# Editing a minibinder against a Catenuloplanes barstar domain protein

The target is a barstar (barnase inhibitor) domain-containing protein from Catenuloplanes.

Target sequence: MTHVRPFLEVVVLDAVAASLRARGQRVVRLDASGWTEDGDFHREIAAALDFPDHYGGTLDALTDCLNDLVRQERAKDGLAVAFVGYDGFAEARPATARAALEIIGEWCAAAARHGQHLSCLVQPPIDAPA

Starting binder: MSKIKEAREFFKKLRKEFKKAFKKKGLSEDSYELEYEDFRKAIKKVMPDFTDEEIKELIDYYYEEGYIEFLIQLEVFILNNF

In silico complex, binder last:
Amino acid sequence: MTHVRPFLEVVVLDAVAASLRARGQRVVRLDASGWTEDGDFHREIAAALDFPDHYGGTLDALTDCLNDLVRQERAKDGLAVAFVGYDGFAEARPATARAALEIIGEWCAAAARHGQHLSCLVQPPIDAPA
Amino acid sequence: MSKIKEAREFFKKLRKEFKKAFKKKGLSEDSYELEYEDFRKAIKKVMPDFTDEEIKELIDYYYEEGYIEFLIQLEVFILNNF
């Protein structure tokens, strides 16, 4: 997963997040530890990034909304999306959890080409699907 | 146990040893003054298979960039050894 920064422990992720905030970046921190269904992920990220009310809660909808953020320059001062406790979600919904990080990682790469500083932080790293 | 879970356990053990070393020397974690040998001993105790070259590379991050950057690089090294 290119452009996704893995962290073993929350304390290290939070230190990096504090550094990003000190440099004027927005850090959106999502606690994934209670996520057991795809809908938990979709609801939480939609609320955190202020997706439109018609957000369909699919990976295609996620891609579209993330692309809209870049197009609208809503992250021009820097944005990091941080997931903590992601291992439980990855165990419960392995395909969605992996695909979500791949989509977000590609989004960060695309934003860099448009001069926007986007990053994704995840704790802990996830294994390949069983 | 997954390799990620094992890596987290090694990292927790190391972090505990480093916290002891800082406290014993009366140093805060944002200090650059913890001695090389204190780090080396802690790393060898928990991860005896790290080479002297790997240990030096890790500890150099502490003196050059600080404790947080050292911890970031330590996580990378642990993951690469599983």
């Amino acid at each position: 997963m290119t452009h996704v920064r893995p962290f073993l422990e929350v304390v290290v992720l939070d230190a990096v997040a504090a550094s990003l905030r000190a440099r004027g970046q927005r850090v959106v921190r999502l606690d994934a530890s209670g996520w057991t269904e795809d809908g938990d992920f979709h609801r939480e990220i939609a609320a955190a990034l202020d997706f439109p009310d018609h957000y369909g809660g699919t990976l295609d909808a996620l891609t579209d909304c993330l692309n809209d953020l870049v197009r609208q320059e809503r992250a021009k001062d820097g944005l990091a999306v941080a997931f903590v406790g992601y291992d439980g979600f990855a165990e419960a919904r392995p395909a969605t959890a992996r695909a979500a990080l791949e989509i977000i990682g590609e989004w960060c790469a695309a934003a860099a080409r448009h001069g926007q500083h986007l990053s994704c932080l995840v704790q802990p790293p996830i294994d390949a699907p069983a | 146990m997954s390799k990620i879970k094992e890596a987290r356990e090694f990292f927790k053990k190391l972090r505990k040893e480093f916290k002891k070393a800082f406290k014993k020397k009366g140093l805060s974690e944002d200090s650059y003054e913890l001695e090389y040998e204190d780090f080396r001993k802690a790393i060898k105790k928990v991860m005896p298979d790290f080479t002297d070259e790997e240990i030096k590379e890790l500890i150099d991050y502490y003196y050059e960039e600080g404790y947080i950057e050292f911890l970031i690089q330590l996580e990378v090294f642990i993951l690469n050894n599983f």

All structures and binding effects here come from computation, not measurement.

## Mutant 1: F11I, K12T, E75K, L79M

These edits are predicted to be strongly deleterious. In the starting design, the binder's helix 1 sets Phe11 against target Leu8, Glu9 and Val12, and Lys12 against Glu9. From helix 4, Glu75 hydrogen-bonds to the backbone of target Leu8 and Glu9, while Leu79 touches Leu8 and Pro125.

The mutant has no reliable pose, perhaps because lysine cannot accept hydrogen bonds as glutamate does. The starting design remains the current lead.

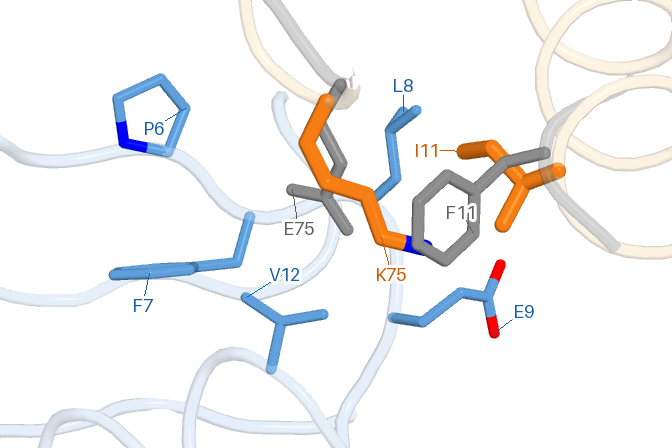
E75K and F11I overlaid on the starting pose, with old side chains gray, new ones orange and target residues Pro6 to Glu9 and Val12 blue. Only one of the repeated predictions is pictured each time, with dashes for its possible hydrogen bonds; some don't hold up in repeat predictions, and the text doesn't count them.

## Mutant 2: K3N, I4Y, R8K, E75W

Predicted affinity is much lower, and the binder's placement becomes uncertain. Its Ile4 normally rests on target Pro125 and Asp127, while Arg8 makes a salt bridge to target Glu9 and a hydrogen bond to the Leu8 backbone. Lysine keeps the charge but lacks arginine's broad hydrogen-bonding head, and tryptophan may crowd position 75.

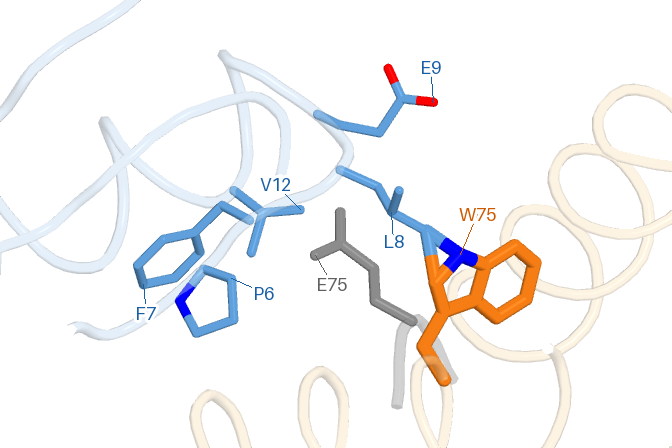
E75W beside target Phe7, Leu8 and Glu9.

## Mutant 3: S2Y, R15I, I72D, E75M

This combination is predicted to be highly deleterious. In the current lead, binder Arg15 lies against target Val11, and Ile72 against Val16. Aspartate brings charge to that greasy second contact, and methionine gives up Glu75's hydrogen bonding. Either could explain why no convincing complex emerges.

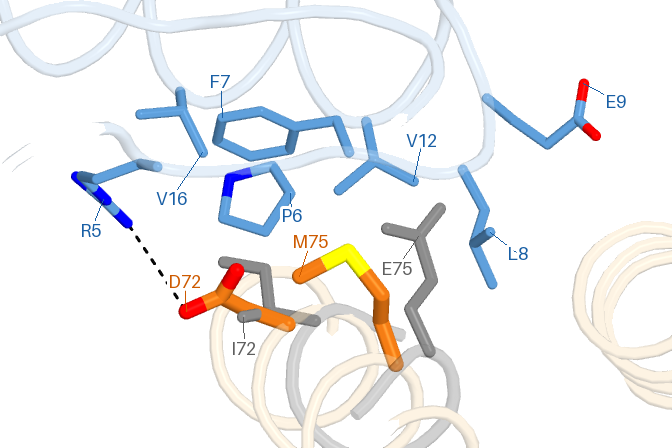
E75M and I72D near target Leu8, Val12 and Val16.

## Mutant 4: A7F, R8I, F11L, E75L

Modelled affinity falls sharply. All the original residues touch target Leu8. The replacements make its surroundings greasier, yet yield no dependable pose, suggesting that hydrophobicity cannot substitute for fit and backbone hydrogen bonds.

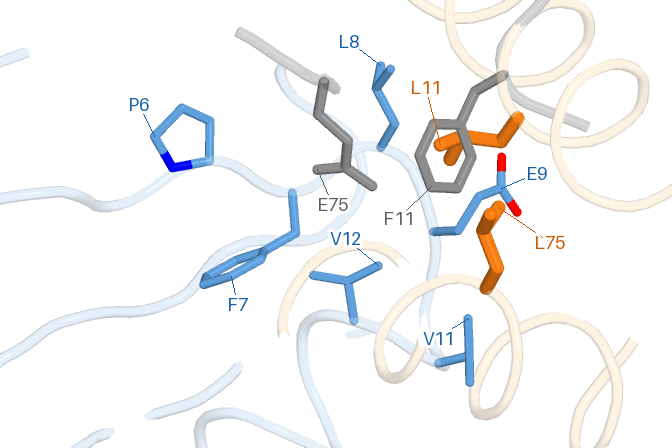
E75L and F11L overlaid on the starting pose near target Leu8 and Val12.

## Mutant 5: R8F, F11K

The pair is predicted to be very deleterious, with no trustworthy binding geometry. On helix 1, the binder loses the charge that paired with target Glu9 and gains one where a ring covered Leu8 and Val12. Both positions plausibly end up mismatched.

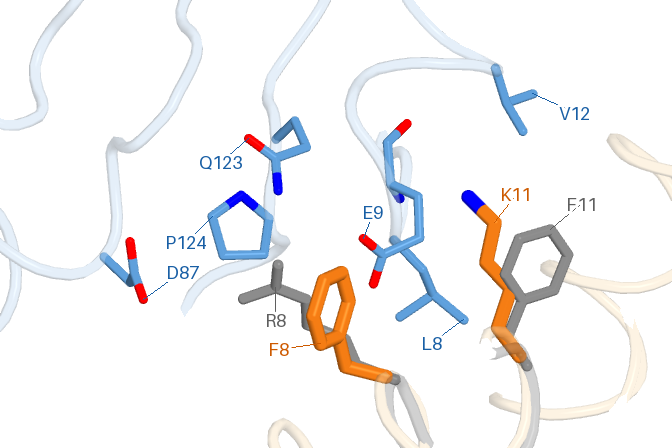
R8F and F11K overlaid on the starting pose near target Leu8, Glu9 and Val12.

## Mutant 6: R8Y, I68L

Predicted affinity is far lower, and the pose is unresolved. Tyrosine cannot reproduce binder Arg8's salt bridge, which seems the likelier problem. However, the edit on helix 4 reshapes the side chain touching target Ala15 and may also contribute.

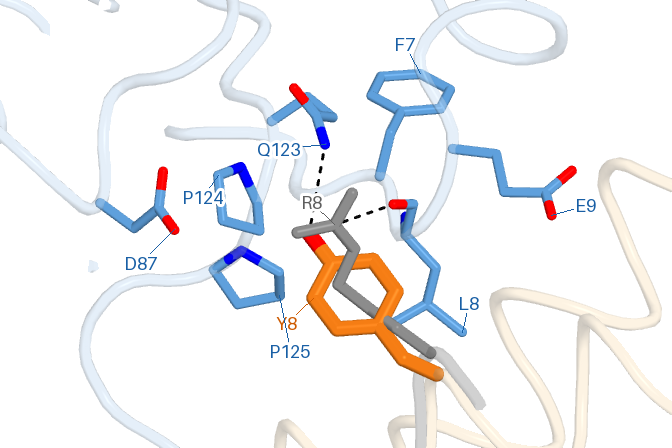
R8Y near target Leu8, Glu9 and Asp87.

## Mutant 7: K3R, R8K, L71F, E75R

A large loss of affinity is predicted. Binder Lys3 has no steady contact to lose, but Leu71, which meets target Val12, grows into a ring. Arginine also reverses the charge at position 75, probably a poor match for backbone NH groups. No clear pose remains.

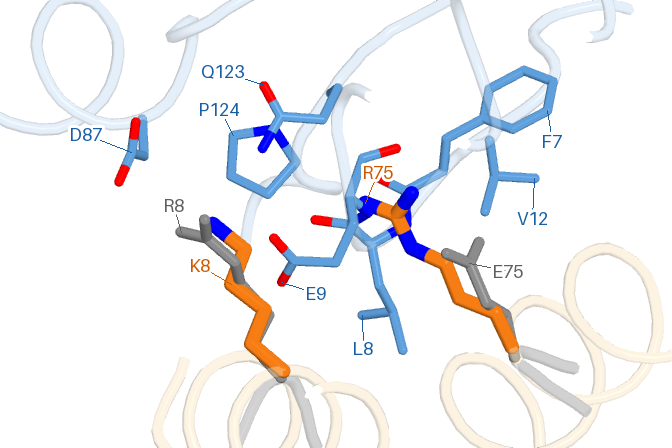
E75R and R8K overlaid on the starting pose near target Leu8 and Glu9.

## Mutant 8: R8K, E75L

These edits are predicted to be strongly deleterious. They alter both binder side chains that hydrogen-bond to the target backbone at Leu8, and the binder finds no settled position. Keeping a positive charge at position 8 is apparently insufficient here.

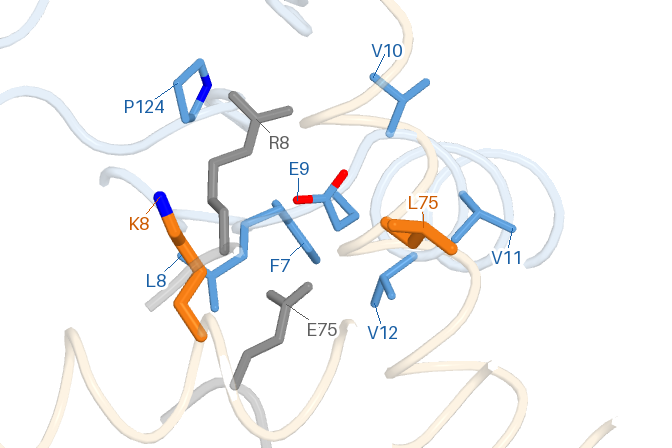
R8K and E75L overlaid on the starting pose near target Phe7, Leu8 and Glu9.

## Mutant 9: R15M, E75V

Computed affinity drops steeply, leaving no credible pose. Methionine could plausibly mimic binder Arg15's packing against target Val11. Valine has no polar atoms in its side chain to replace Glu75's hydrogen bonds, making it the stronger suspect.

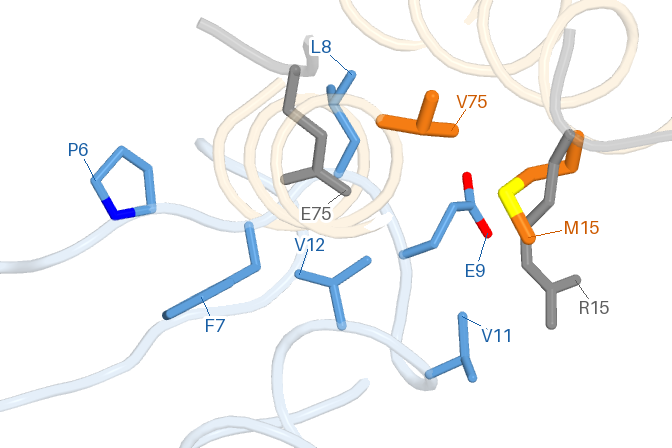
E75V and R15M overlaid on the starting pose near target Leu8, Glu9 and Val11.

## Mutant 10: L71Y, E75A

Predicted affinity is much lower. Both original binder residues touch target Val12 from helix 4. Tyrosine adds bulk there, while alanine removes packing and hydrogen bonding, which may be why the complex becomes poorly defined.

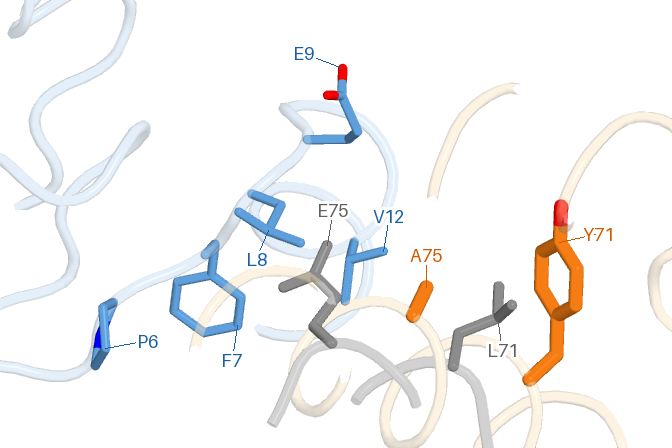
E75A and L71Y overlaid on the starting pose near target Leu8 and Val12.

## Mutant 11: K3Y, I68V, E75F, L79I

The set is predicted to be severely deleterious, and the pose is uncertain. The binder's contacts with target Ala15 and Pro125 receive conservative substitutions. The more drastic interface change, and a possible cause, is a nonpolar ring in place of Glu75.

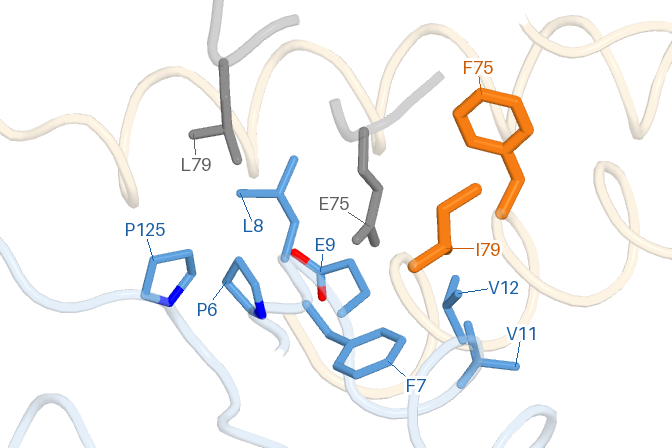
E75F and L79I overlaid on the starting pose near target Phe7, Leu8 and Pro125.

## Mutant 12: A7L, R8F

Modelled affinity is far lower, without a reliable placement. Binder Ala7 already touches target Leu8, so leucine may lack room. Next door, phenylalanine cannot make any of Arg8's polar interactions.

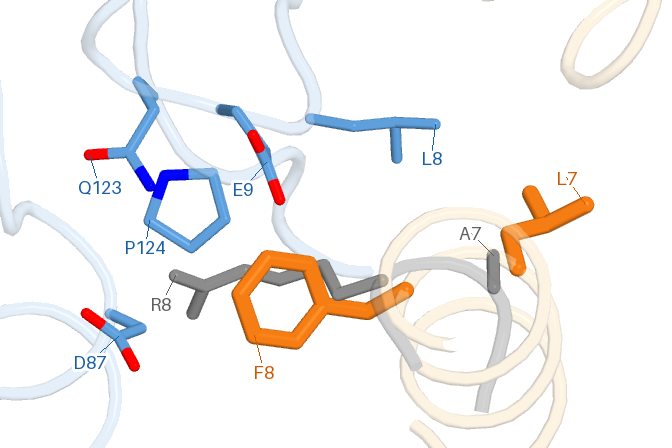
R8F and A7L near target Leu8 and Glu9.

## Mutant 13: I72V, E75N

The pair is predicted to be strongly beneficial and becomes the current lead. Binder Val72 touches target Val12 as well as Val16. Asn75 still packs against target Phe7, but hydrogen-bonds to the backbone of Pro6 and Leu8, where glutamate bonded to Leu8 and Glu9. An amide both donates and accepts hydrogen bonds, which may suit this exposed backbone.

Other contacts rearrange too. Binder Arg8 trades its salt bridge with target Glu9 for one with Asp87 and loses its backbone hydrogen bond. Binder Arg15 takes over Glu9, Lys12 lets go of it, and Ile78 reaches Leu8. Neither edit is tested alone, so they share the credit.

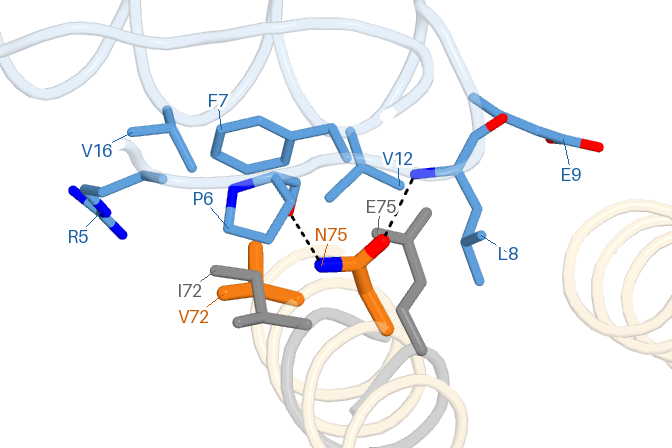
E75N and I72V near target Pro6, Leu8, Val12 and Val16.

## Mutant 14: I4L, F11W, R15Q, L71F

Predicted affinity is far below the current lead's, and the pose is no longer dependable. Glutamine cannot keep binder Arg15's new salt bridge to target Glu9. Larger side chains at positions 11 and 71 may crowd target Val12, while leucine reshapes the contact with Pro125.

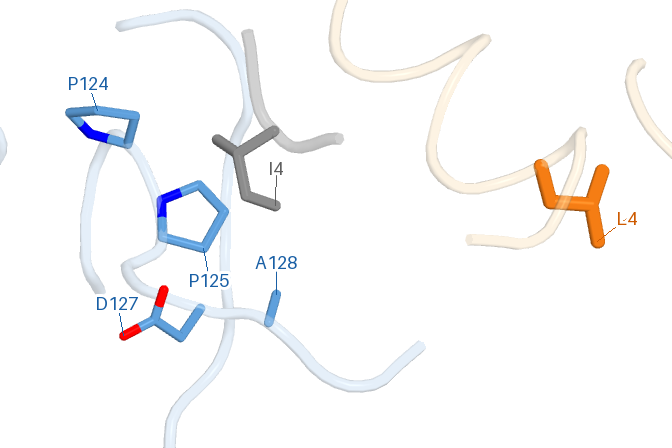
I4L overlaid on the current lead's pose near target Pro125 and Asp127.

## Mutant 15: I4M, M47R

These edits are predicted to be deleterious. Binder Met4 touches target Pro125 as isoleucine did, and loop position 47 has no steady contact before or after. Elsewhere, binder Ala7 leaves target Leu8 and Val72 leaves Val16, while Ile68, Asn75 and Leu79 gain packing. This mixed picture does not explain the decline.

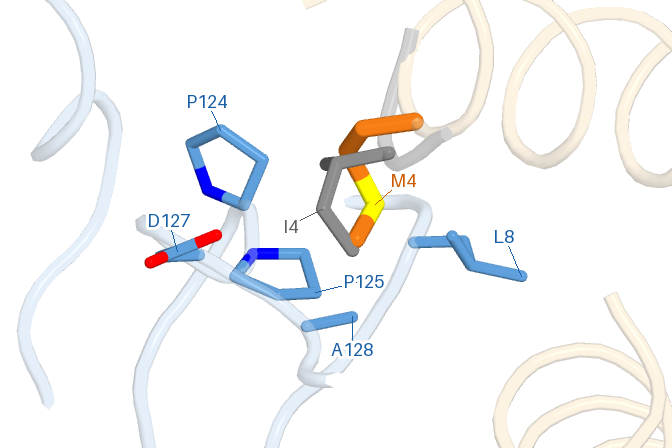
I4M near target Pro125 and Asp127.

## Mutant 16: R8M, V72L, N75A, F82S

The predicted loss of affinity is large, and no clear pose survives. The binder gives up the side chains that bridge to target Asp87 and hydrogen-bond to Pro6 and Leu8, a likely cause. Leucine also adds bulk beside target Val12 and Val16, whereas binder Phe82 has no steady contact to lose.

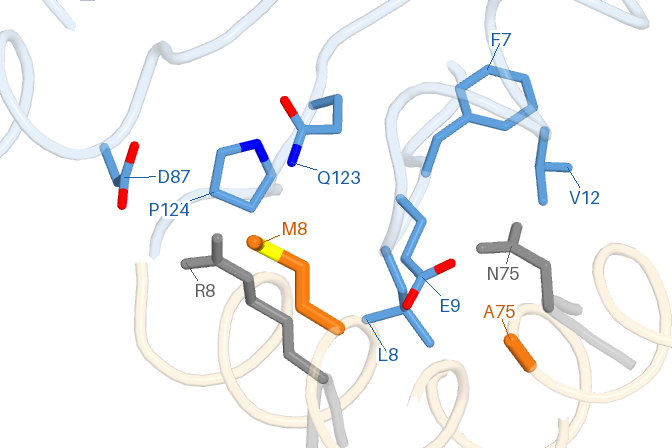
R8M and N75A overlaid on the current lead's pose near target Leu8 and Asp87.

## Mutant 17: I4V, A7D, R8F, N75V

This set is predicted to be highly deleterious. Binder Arg8 and Asn75 both become nonpolar, aspartate puts charge where Ala7 met target Leu8, and valine shortens the side chain facing Pro125. Any of these could underlie the loss of a defined pose.

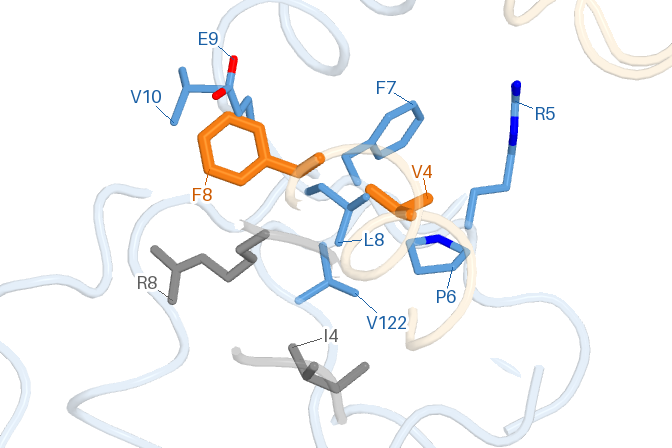
I4V and R8F overlaid on the current lead's pose, with target Arg5 to Val10.

## Mutant 18: I68L, L79F

Predicted affinity is much lower. Binder Leu68 packs against target Ala15 and Val16, where isoleucine only grazed Ala15. Phe79 keeps target Pro6 but exchanges Leu8 for Pro125. Meanwhile, binder Val72 loses both Val12 and Val16. Helix 4 may be seated less well, despite fresh contacts from binder Ile4 to target Ile126 and from Asn75 to Leu8.

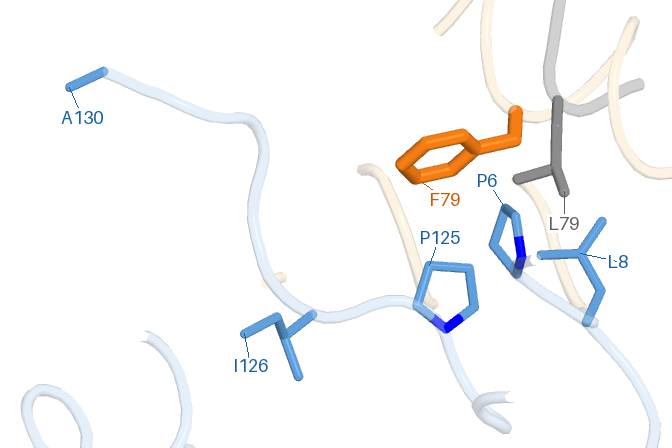
L79F near target Pro6, Leu8 and Pro125.

## Mutant 19: I4M, K24E, R40Y, V76E

The combination is predicted to be beneficial and becomes the current lead. Binder Val76 had no steady contact, but Glu76 forms a salt bridge with target Arg5. Met4 touches target Asp127 as well as Pro125, while positions 24 and 40 still make no steady contact. Binder Asn75 gains packing on target Leu8, and Ala7 loses it.

Since I4M also appears in the less favorable mutant 15, the new salt bridge is an appealing explanation, though no mutant isolates it.

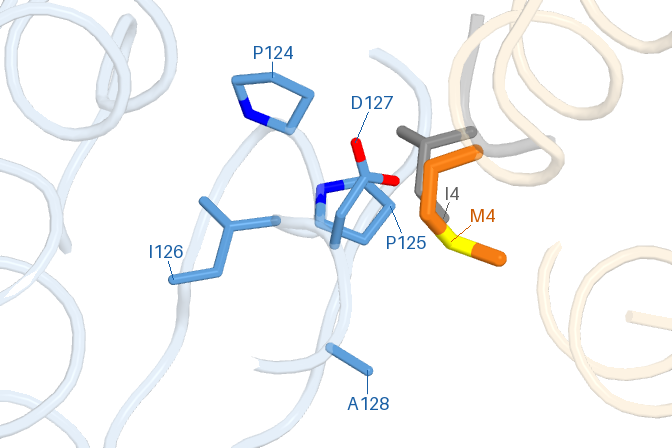
I4M near target Pro124, Pro125 and Asp127.

## What this target wants from a binder

The best design is mutant 19, carrying I4M, K24E, R40Y, I72V, E75N and V76E. Its predicted affinity is far higher than at the start, and its interface is confidently modelled.

Final binder: MSKMKEAREFFKKLRKEFKKAFKEKGLSEDSYELEYEDFYKAIKKVMPDFTDEEIKELIDYYYEEGYIEFLVQLNEFILNNF

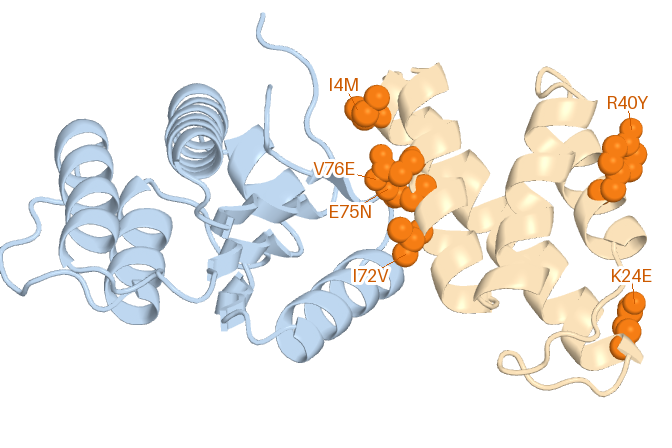
The final complex, with the target pale blue, the binder pale orange and side chains that differ from the start as orange spheres.

The predictions favor hydrophobic cover over target Leu8, Val12 and Val16, supplied by binder Phe11, Val72, Ile78 and Leu79. Within that patch, they favor a small amide at position 75, hydrogen-bonding to the backbone of target Pro6 and Leu8.

Around the patch, they favor complementary charges: binder Arg8 with target Asp87, Arg15 with Glu9, and Glu76 with Arg5. At the binder's N-terminus, Met4 packs on target Pro125 and Asp127, and Ser2 hydrogen-bonds to Asp127.

They disfavor nonpolar or positive side chains at binder position 75, replacing Arg8, Phe11 or Arg15, and extra bulk at positions 7, 71 and 79. Every mutant combines edits, so these preferences are inferred from recurring patterns rather than established one residue at a time.